Student: This site mixes exposed tyrosines, isoleucines and leucines with lysines and arginines. How does a binder cover oily groups without stranding the charges beside them?

Tutor: That is the problem posed by this target, a flavodoxin-like domain-containing protein from Paenibacillus. All the structures and binding outcomes we discuss come from computation, not measurement.

Student: The target sequence is: MRTLILYATKYGCTEKAAYLLKSQLRGEVEAINLKYVKVPPLTAYDNIILGGSVYYGKIRKEMAQFSRDNKEMLKSKRLGLFICAGLKGEQAEQELRLAFPEELYSKALVKEVFGDEIYTDKMSATDKLILRIAKGKEKGNTGLALDRITSFAHAMN

The starting design, a 65-residue minibinder, is: SMELIRELRKHIGIIKRIIARYMKKHGIKPGQDTDELPDDIQDEYEMKNLKLEYQYKLLERVKNQ

In silico complex, binder last:
């Protein structure tokens, strides 16, 4: 069983999540950052996992474009989808649903929000305000959701 | 709240000025095709514009509460 993890991020949190996921998957697993590395032929893989960072409500453009361009091939695979995002609850689920074409979201075997590692001491004042308003009444912000990554891996295995 | 609306409008203004300065610094003209920009400048410019767009969405959400 061969698995390809494709992720797109400018900064390292989504990469960390992809490698934690890789460490828990059975068989031959490759993890590739779409921003920097050419994707090998998808026909060589049984399982495909797509993931990306969400900034200001949008998944990285590299992942959004790849998902659209390869929609039909991806529909033929055992598909897992994830995002790394700082929001929780209904808003995070909406970001996950909107991150990928509807057909892929509906078809995916497992889809999950893995959280995010936020460094508030390095955030701009405008980003702090955005986060405060976007989070609203949400409680608990704990970084990467390691239990969700593990459950995701089990569902793919 | 009116206080939150005022704060959001202030921050939208700040971001607009940041974008305008960024455009001047890198010779970006209004309506210019971003595909012509170097990758790192393109990515930064697009991210700033996404931030502005998101702040407008938050403003509308707060106004409708």
């Amino acid at each position: 069983m061969r698995t390809l993890i494709l992720y797109a991020t400018k900064y390292g949190c989504t990469e960390k999540a992809a490698y934690l996921l890789k460490s828990q998957l059975r068989g031959e697993v490759e993890a590739i950052n779409l921003k920097y590395v050419k994707v090998p032929p998808l026909t060589a893989y049984d399982n495909i996992i797509l993931g990306g960072s969400v900034y200001y409500g949008k998944i990285r453009k590299e992942m959004a474009q790849f998902s659209r361009d390869n929609k039909e091939m991806l529909k033929s695979k055992r598909l897992g989808l994830f995002i790394c995002a700082g929001l929780k609850g209904e808003q995070a689920e909406q970001e996950l649903r909107l991150a990928f074409p509807e057909e892929l979201y509906s078809k995916a075997l497992v889809k999950e929000v893995f959280g995010d590692e936020i460094y508030t001491d390095k955030m701009s004042a405008t980003d702090k305000l955005i986060l405060r308003i976007a989070k609203g009444k949400e409680k608990g912000n704990t970084g990467l959701a390691l239990d969700r990554i593990t459950s995701f891996a089990h569902a793919m295995n | 709240s009116m206080e939150l609306i005022r704060e959001l409008r202030k921050h939208i203004g700040i971001i607009k000025r940041i974008i305008a300065r960024y455009m001047k610094k890198h010779g970006i003209k209004p309506g210019q095709d971003t595909d012509e920009l170097p990758d790192d400048i393109q990515d930064e410019y697009e991210m700033k514009n996404l931030k502005l767009e998101y702040q407008y969405k938050l403003l509308e959400r707060v106004k409708n509460q």

With Pro38Glu, is the binder predicted to hold the target more firmly?

Tutor: Yes, more firmly. Position 38 lies in a binder loop, where neither residue makes lasting contact with the target. Nearby, however, the binder's Glu44 gains a salt bridge to target Lys10. The benefit may be indirect, through loop shape or added negative charge. This variant becomes the baseline.

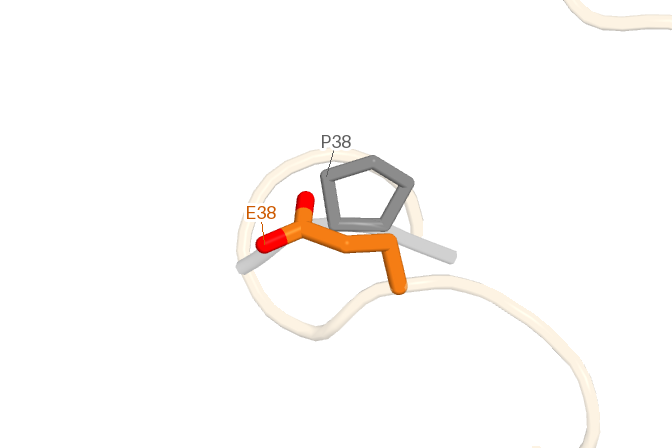
Pro38Glu, with no target residue near enough to draw; close-ups show the old side chain in gray, the new in orange and target residues in blue. Only one of the repeated predictions is pictured each time, with dashes for its possible hydrogen bonds; the discussion ignores those that don't recur across predictions.

Student: How does Met47Gln rate: better, worse or equivalent?

Tutor: A far worse binder, by prediction. In the binder's second helix, Met47 rests against target Tyr55 and Tyr56. Glutamine only grazes those rings and target Arg60, and the binder's Glu44 loses its salt bridge. The lengths are similar, so the likely problem is putting a polar amide against aromatic surface.

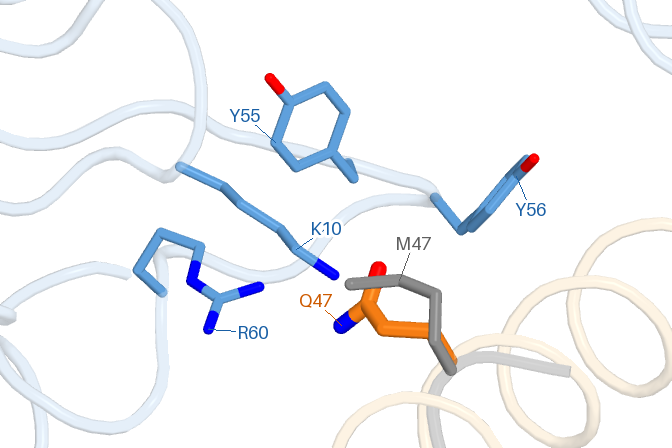
Met47Gln with target Lys10, Tyr55, Tyr56 and Arg60.

Student: What does Leu50Arg do to binding strength?

Tutor: Predicted strength drops sharply. Leu50, a turn further along, lies against target Tyr56 and Lys58. The variant has no dependable bound arrangement, so its contacts are unknown. Plausibly arginine is too long for this spot, and its charge is unwelcome beside a lysine.

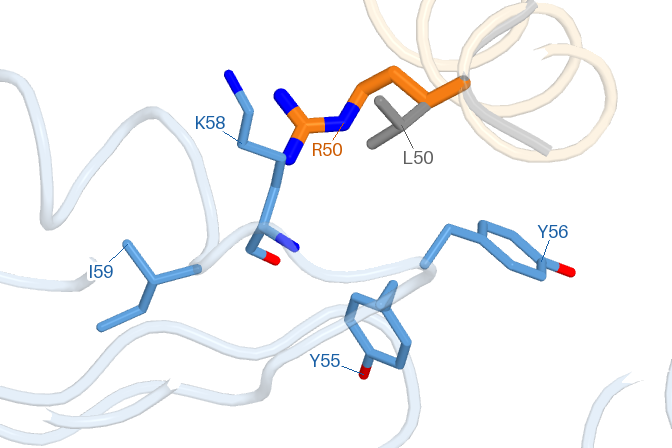
Leu50Arg overlaid on the earlier pose, with target Tyr55, Tyr56 and Lys58.

Student: Would Glu44Leu be expected to tighten the hold?

Tutor: No, it is expected to loosen it greatly. Glu44, early in the second helix, pairs with target Lys10. Leucine cannot form that salt bridge, and no reliable complex emerges. The position seems to need its negative charge.

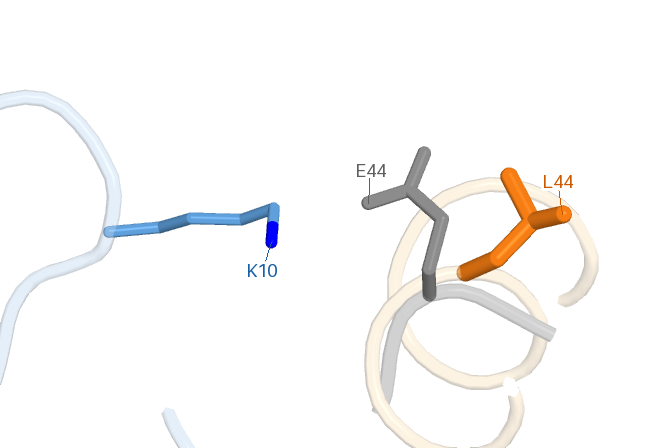
Glu44Leu overlaid on the earlier pose, with target Lys10.

Student: Is Leu50Tyr better, worse or equivalent?

Tutor: Far worse in the prediction. Leucine's fit against target Tyr56 and Lys58 gives way to an uncertain placement of the whole binder. Tyrosine is uncharged, so repulsion cannot account for both variants here. Both replacements are larger and more polar, which suggests a spot suited to a compact hydrocarbon.

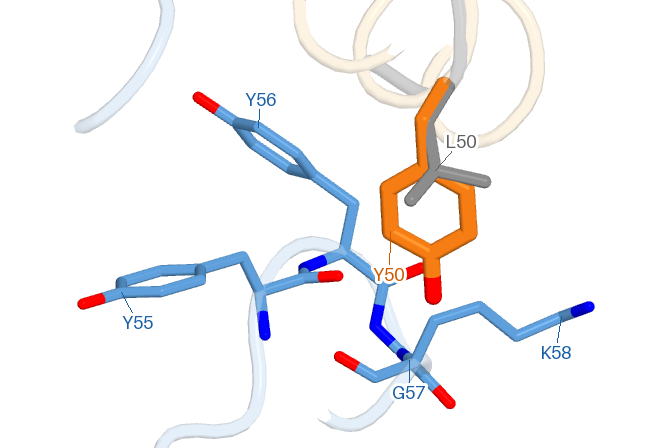
Leu50Tyr overlaid on the earlier pose, with target Tyr56, Gly57 and Lys58.

Student: How does Leu4Asp affect binding?

Tutor: Predicted binding strengthens. Leu4, near the start of the first helix, touches target Ile133. Aspartate keeps that contact and adds a salt bridge to target Arg132, which the binder's Glu7 gives up. The binder's His11 gains a hydrogen bond to target Thr126, and its Arg61 gains one to the backbone of target Ala134. In exchange, binder Leu8 leaves target Leu129, and binder Lys51 loses its hydrogen bond to Thr126. An acid seems to suit this border between oily and charged surface. The baseline now carries Pro38Glu + Leu4Asp.

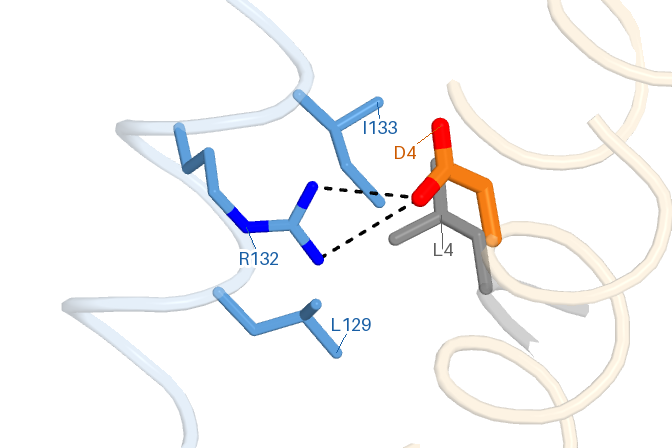
Leu4Asp with target Leu129, Arg132 and Ile133.

Student: Would the binder grip more firmly with Lys51Phe?

Tutor: No, far less firmly, as modelled. Lys51, in the middle of the second helix, lays its chain along target Tyr56, Thr126 and Ile130 while its charged tip pairs with target Asp127. With phenylalanine, no trustworthy pose appears. A rigid ring probably fits poorly, and it offers the aspartate no partner.

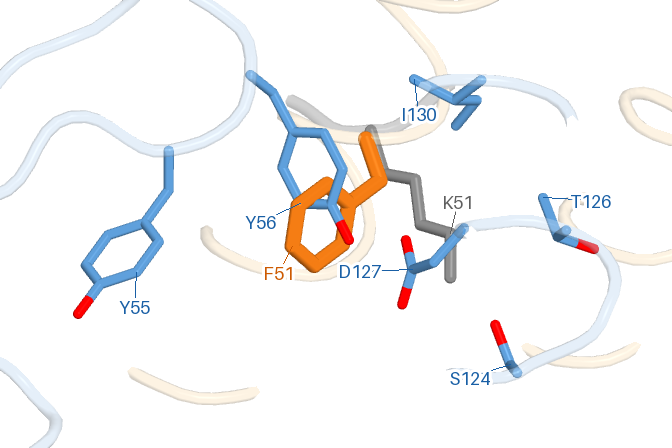
Lys51Phe overlaid on the earlier pose, with target Tyr56, Thr126, Asp127 and Ile130.

Student: What is the verdict on Lys63Gln?

Tutor: An equivalent binder, by prediction. Near the end of the second helix, neither residue engages the target consistently. The binder's Asp43 loses its salt bridge to target Lys61, at no evident cost. The baseline keeps Lys63.

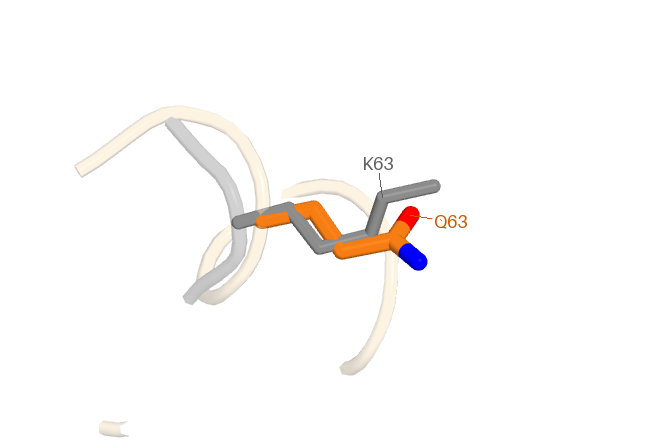
Lys63Gln, with no target residue near enough to draw.

Student: What impact does Leu8Phe have?

Tutor: Computed binding strength falls steeply. Leu8, in the first helix, sits against target Ile133, and the variant has no well-defined position on the target. Phenylalanine is also hydrophobic, so its size or flat shape is the likelier obstacle.

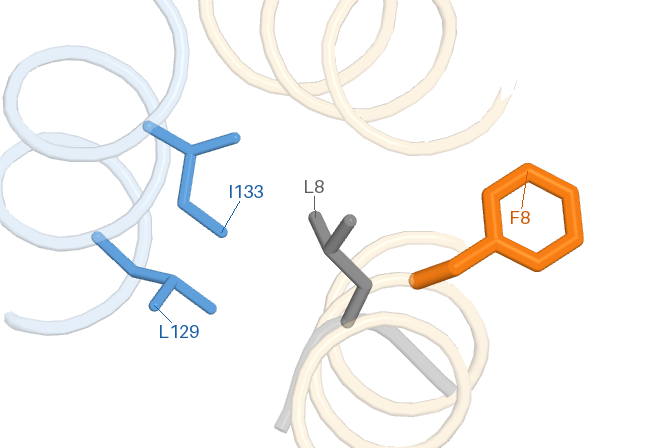
Leu8Phe overlaid on the earlier pose, with target Leu129 and Ile133.

Student: With Leu58Asn, should we expect a firmer hold?

Tutor: No, a much weaker one is predicted. Late in the second helix, Leu58 covers target Ile130, Ile133 and Ala134. With asparagine, the binding mode becomes uncertain. Burying an amide against these hydrocarbon side chains would probably cost hydrogen bonds to water and return little.

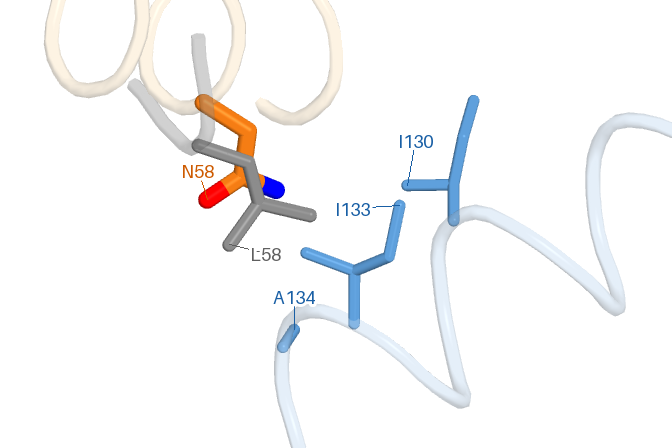
Leu58Asn with target Ile130, Ile133 and Ala134.

Student: Does Tyr54Met make a better, worse or equivalent binder?

Tutor: A much worse one, in the model. From the second helix, Tyr54 spans target Tyr56 and Gly57 in a loop and target Ile130 and Ala134 in a helix. Methionine retains only Tyr56, and the binder's Glu44 loses its salt bridge too. A broad ring apparently joins these surfaces in a way a slender chain cannot.

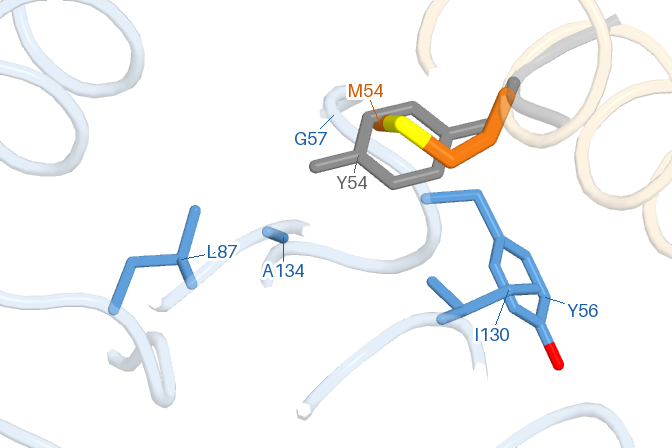
Tyr54Met with target Tyr56, Gly57, Ile130 and Ala134.

Student: What happens to binding strength with Arg61Pro?

Tutor: It is predicted to decrease greatly. Arg61, toward the end of the second helix, hydrogen-bonds to target Gln91 and the backbone of target Ile133 and Ala134. The variant yields no credible pose. Proline cannot donate those bonds and also disrupts helices, so either effect could be responsible.

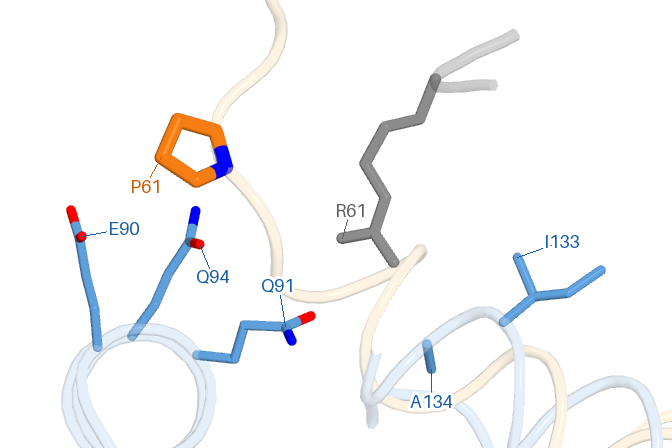
Arg61Pro overlaid on the earlier pose, with target Gln91, Ile133 and Ala134.

Student: Would Lys51Arg give a firmer hold?

Tutor: No, a less firm one is computed, though the loss is smaller than with phenylalanine. Arginine preserves the salt bridge to target Asp127 and the contact with target Tyr56, but loses lysine's contacts with target Thr126 and Ile130. Together, these variants suggest that both positive charge and a slim shape matter here.

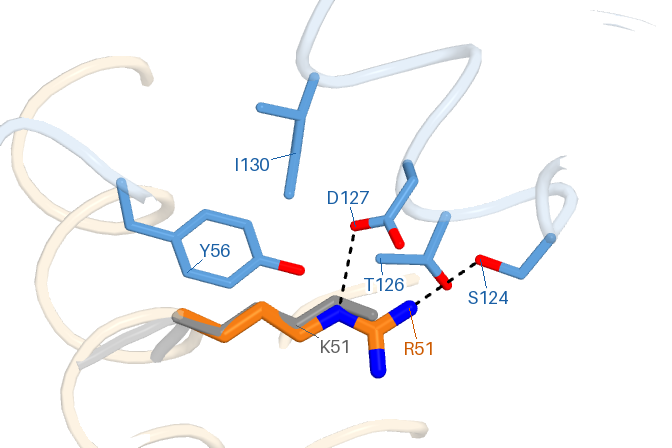
Lys51Arg with target Tyr56, Thr126, Asp127 and Ile130.

Student: How would you rate Asp43Leu?

Tutor: As a far worse binder, on the predictions. Asp43, at the start of the second helix, forms salt bridges with target Lys10, Arg60 and Lys61. Leucine removes its repulsion with target Glu62, yet no convincing complex results. Leaving that positive cluster without its partner probably outweighs any relief.

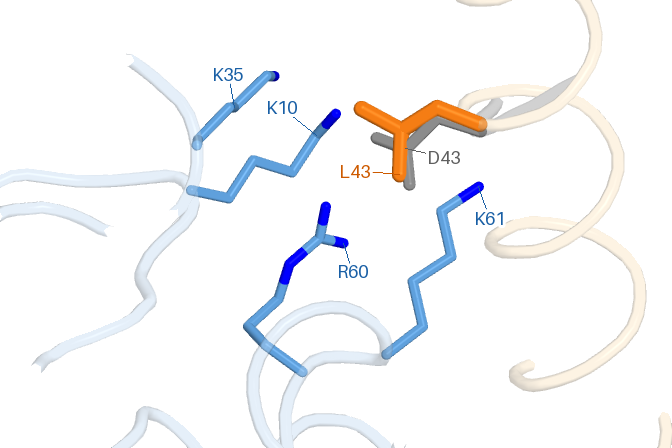
Asp43Leu overlaid on the earlier pose, with target Lys10, Arg60 and Lys61.

Student: What is the effect of Leu8Tyr?

Tutor: Expected binding strength is greatly reduced. Leucine touches target Ile133, whereas with tyrosine the binder's placement is unresolved. Phenylalanine does the same without a hydroxyl, so the shared aromatic bulk is the likely cause.

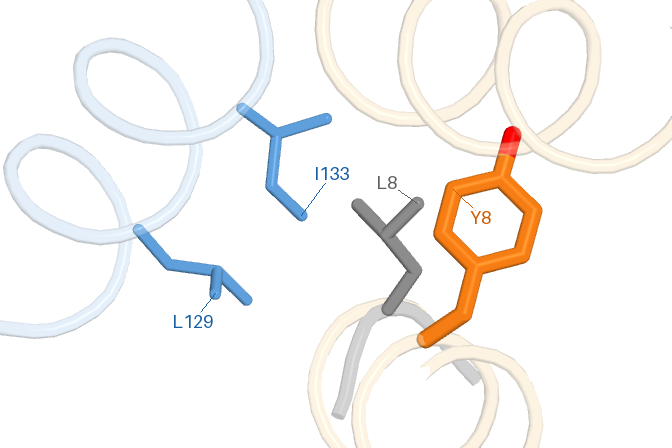
Leu8Tyr overlaid on the earlier pose, with target Leu129 and Ile133.

Student: Would the binder hold on more tightly with His11Leu?

Tutor: No, far less tightly, by prediction. In the first helix, His11 contacts target Ala125, Thr126 and Leu129 and hydrogen-bonds to Thr126. Leucine touches Thr126 and target Ile130 instead, without that bond. The binder's Lys51 picks up a hydrogen bond to Thr126, but it and binder Ile15 lose their packing there, and binder Leu58 leaves Ile130. The polar ring may help seat both helices.

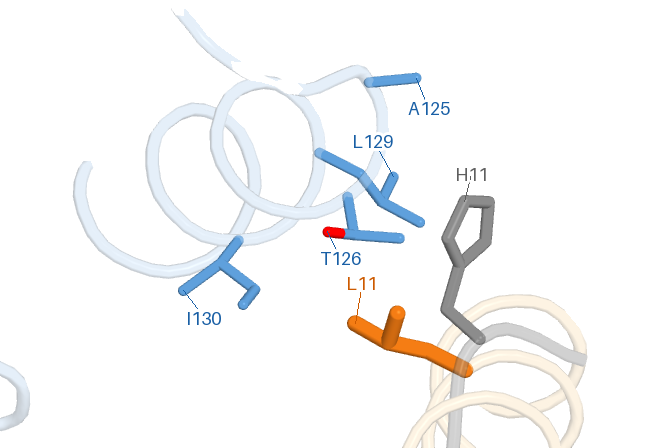
His11Leu with target Ala125, Thr126, Leu129 and Ile130.

Student: Is Gln55Leu better, worse or equivalent?

Tutor: Better, according to the prediction. Gln55, in the second helix, touches target Ile130, and leucine reaches target Thr126 as well. The binder's Leu8 regains target Leu129. Binder Lys51 gains a hydrogen bond to target Tyr56 while withdrawing from Thr126 and Ile130, and binder Tyr54 leaves target Ala134. Leucine probably covers this largely nonpolar patch better than an amide does. The change joins the baseline.

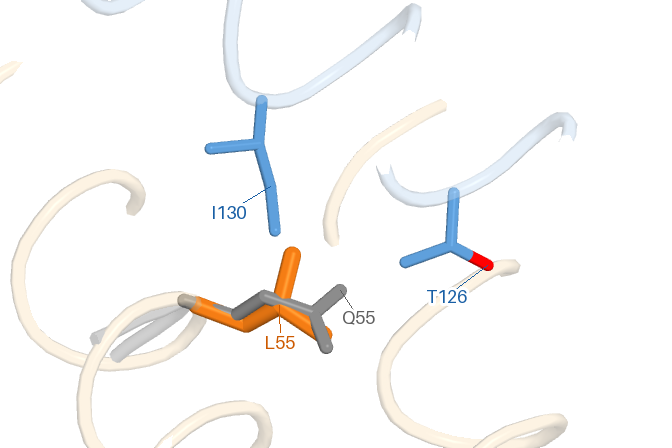
Gln55Leu with target Thr126 and Ile130.

Student: How does binding strength respond to Asp43Gln?

Tutor: It falls a long way in the model. The salt bridges to target Lys10, Arg60 and Lys61 disappear, and glutamine merely brushes target Lys35 and Arg60. The binder's Glu44 also loses Lys10. Since a polar replacement fares badly, just as leucine does, the negative charge appears to be what counts.

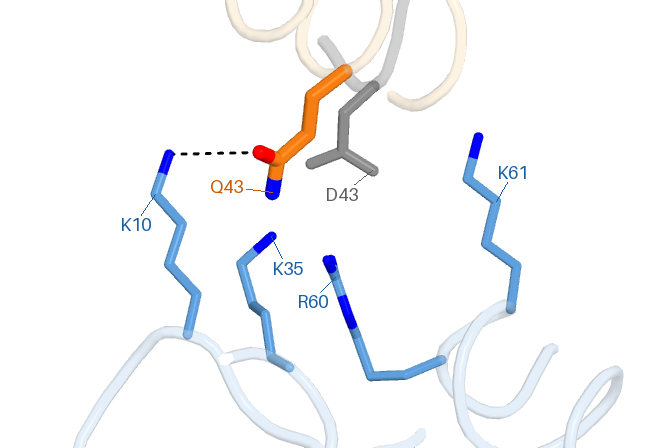
Asp43Gln with target Lys10, Lys35, Arg60 and Lys61.

Student: Would Asp4Leu be expected to make the hold firmer?

Tutor: No, the predicted hold is less firm. Leucine still touches target Ile133 but cannot pair with target Arg132. The binder's Glu7 resumes that salt bridge, apparently without making up the difference, and binder Leu58 loses target Ala134. This reversal supports the preference for aspartate, now with Leu55 present. The baseline keeps Asp4.

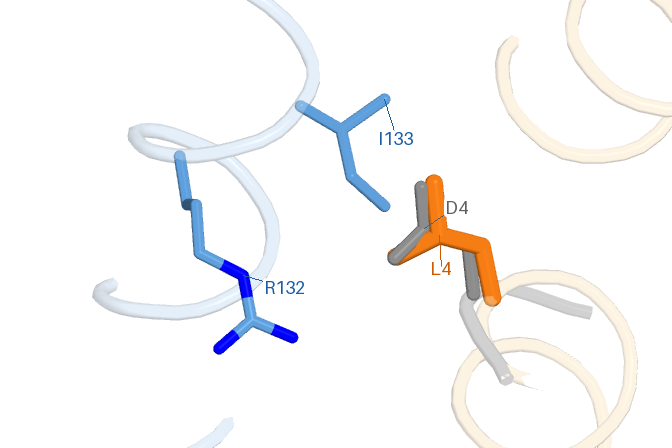
Asp4Leu with target Arg132 and Ile133.

Student: Which design comes out best overall?

Tutor: The one with Leu4Asp + Pro38Glu + Gln55Leu. It is predicted to bind far better than the starting design, and its interface is modelled with confidence.

Its sequence is: SMEDIRELRKHIGIIKRIIARYMKKHGIKPGQDTDELEDDIQDEYEMKNLKLEYLYKLLERVKNQ

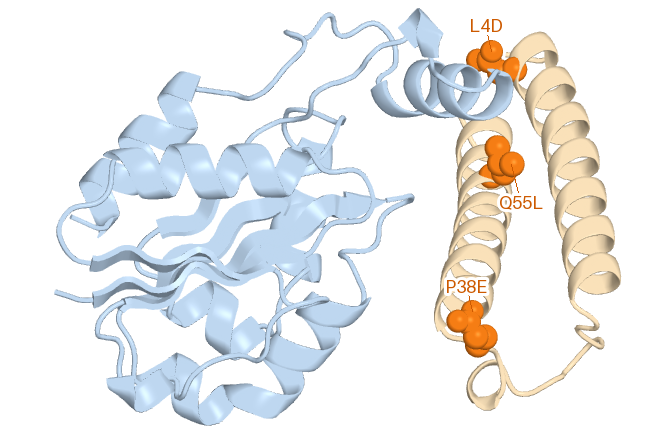
The whole final complex, with the target pale blue, the binder pale orange and the side chains that differ from the start as orange spheres.

Student: So what does this target want from a binder?

Tutor: The predictions favor a closely fitted nonpolar center. On the binder, Met47 and Leu50 meet the target's tyrosine patch, while Leu8, Leu55 and Leu58 cover the target helix running through Thr126 to Ala134. The binder's Tyr54 links those surfaces with its ring.

Around that center, they favor matched polar partners: binder Asp43 and Glu44 for the positive cluster around target Lys10, binder Asp4 for target Arg132, and binder Lys51 for target Asp127. The binder's His11 and Arg61 supply hydrogen bonds to target Thr126 and Gln91. Glutamate at binder position 38 also helps, seemingly indirectly.

They disfavor neutralizing binder positions 4, 43 or 44, putting amides at 47 or 58, and enlarging the side chains at 8, 50 or 51. They also argue against giving up the rings at 11 and 54 or placing proline at 61. Added hydrophobicity is favored only where it fits the surface opposite and sacrifices no useful salt bridge or hydrogen bond.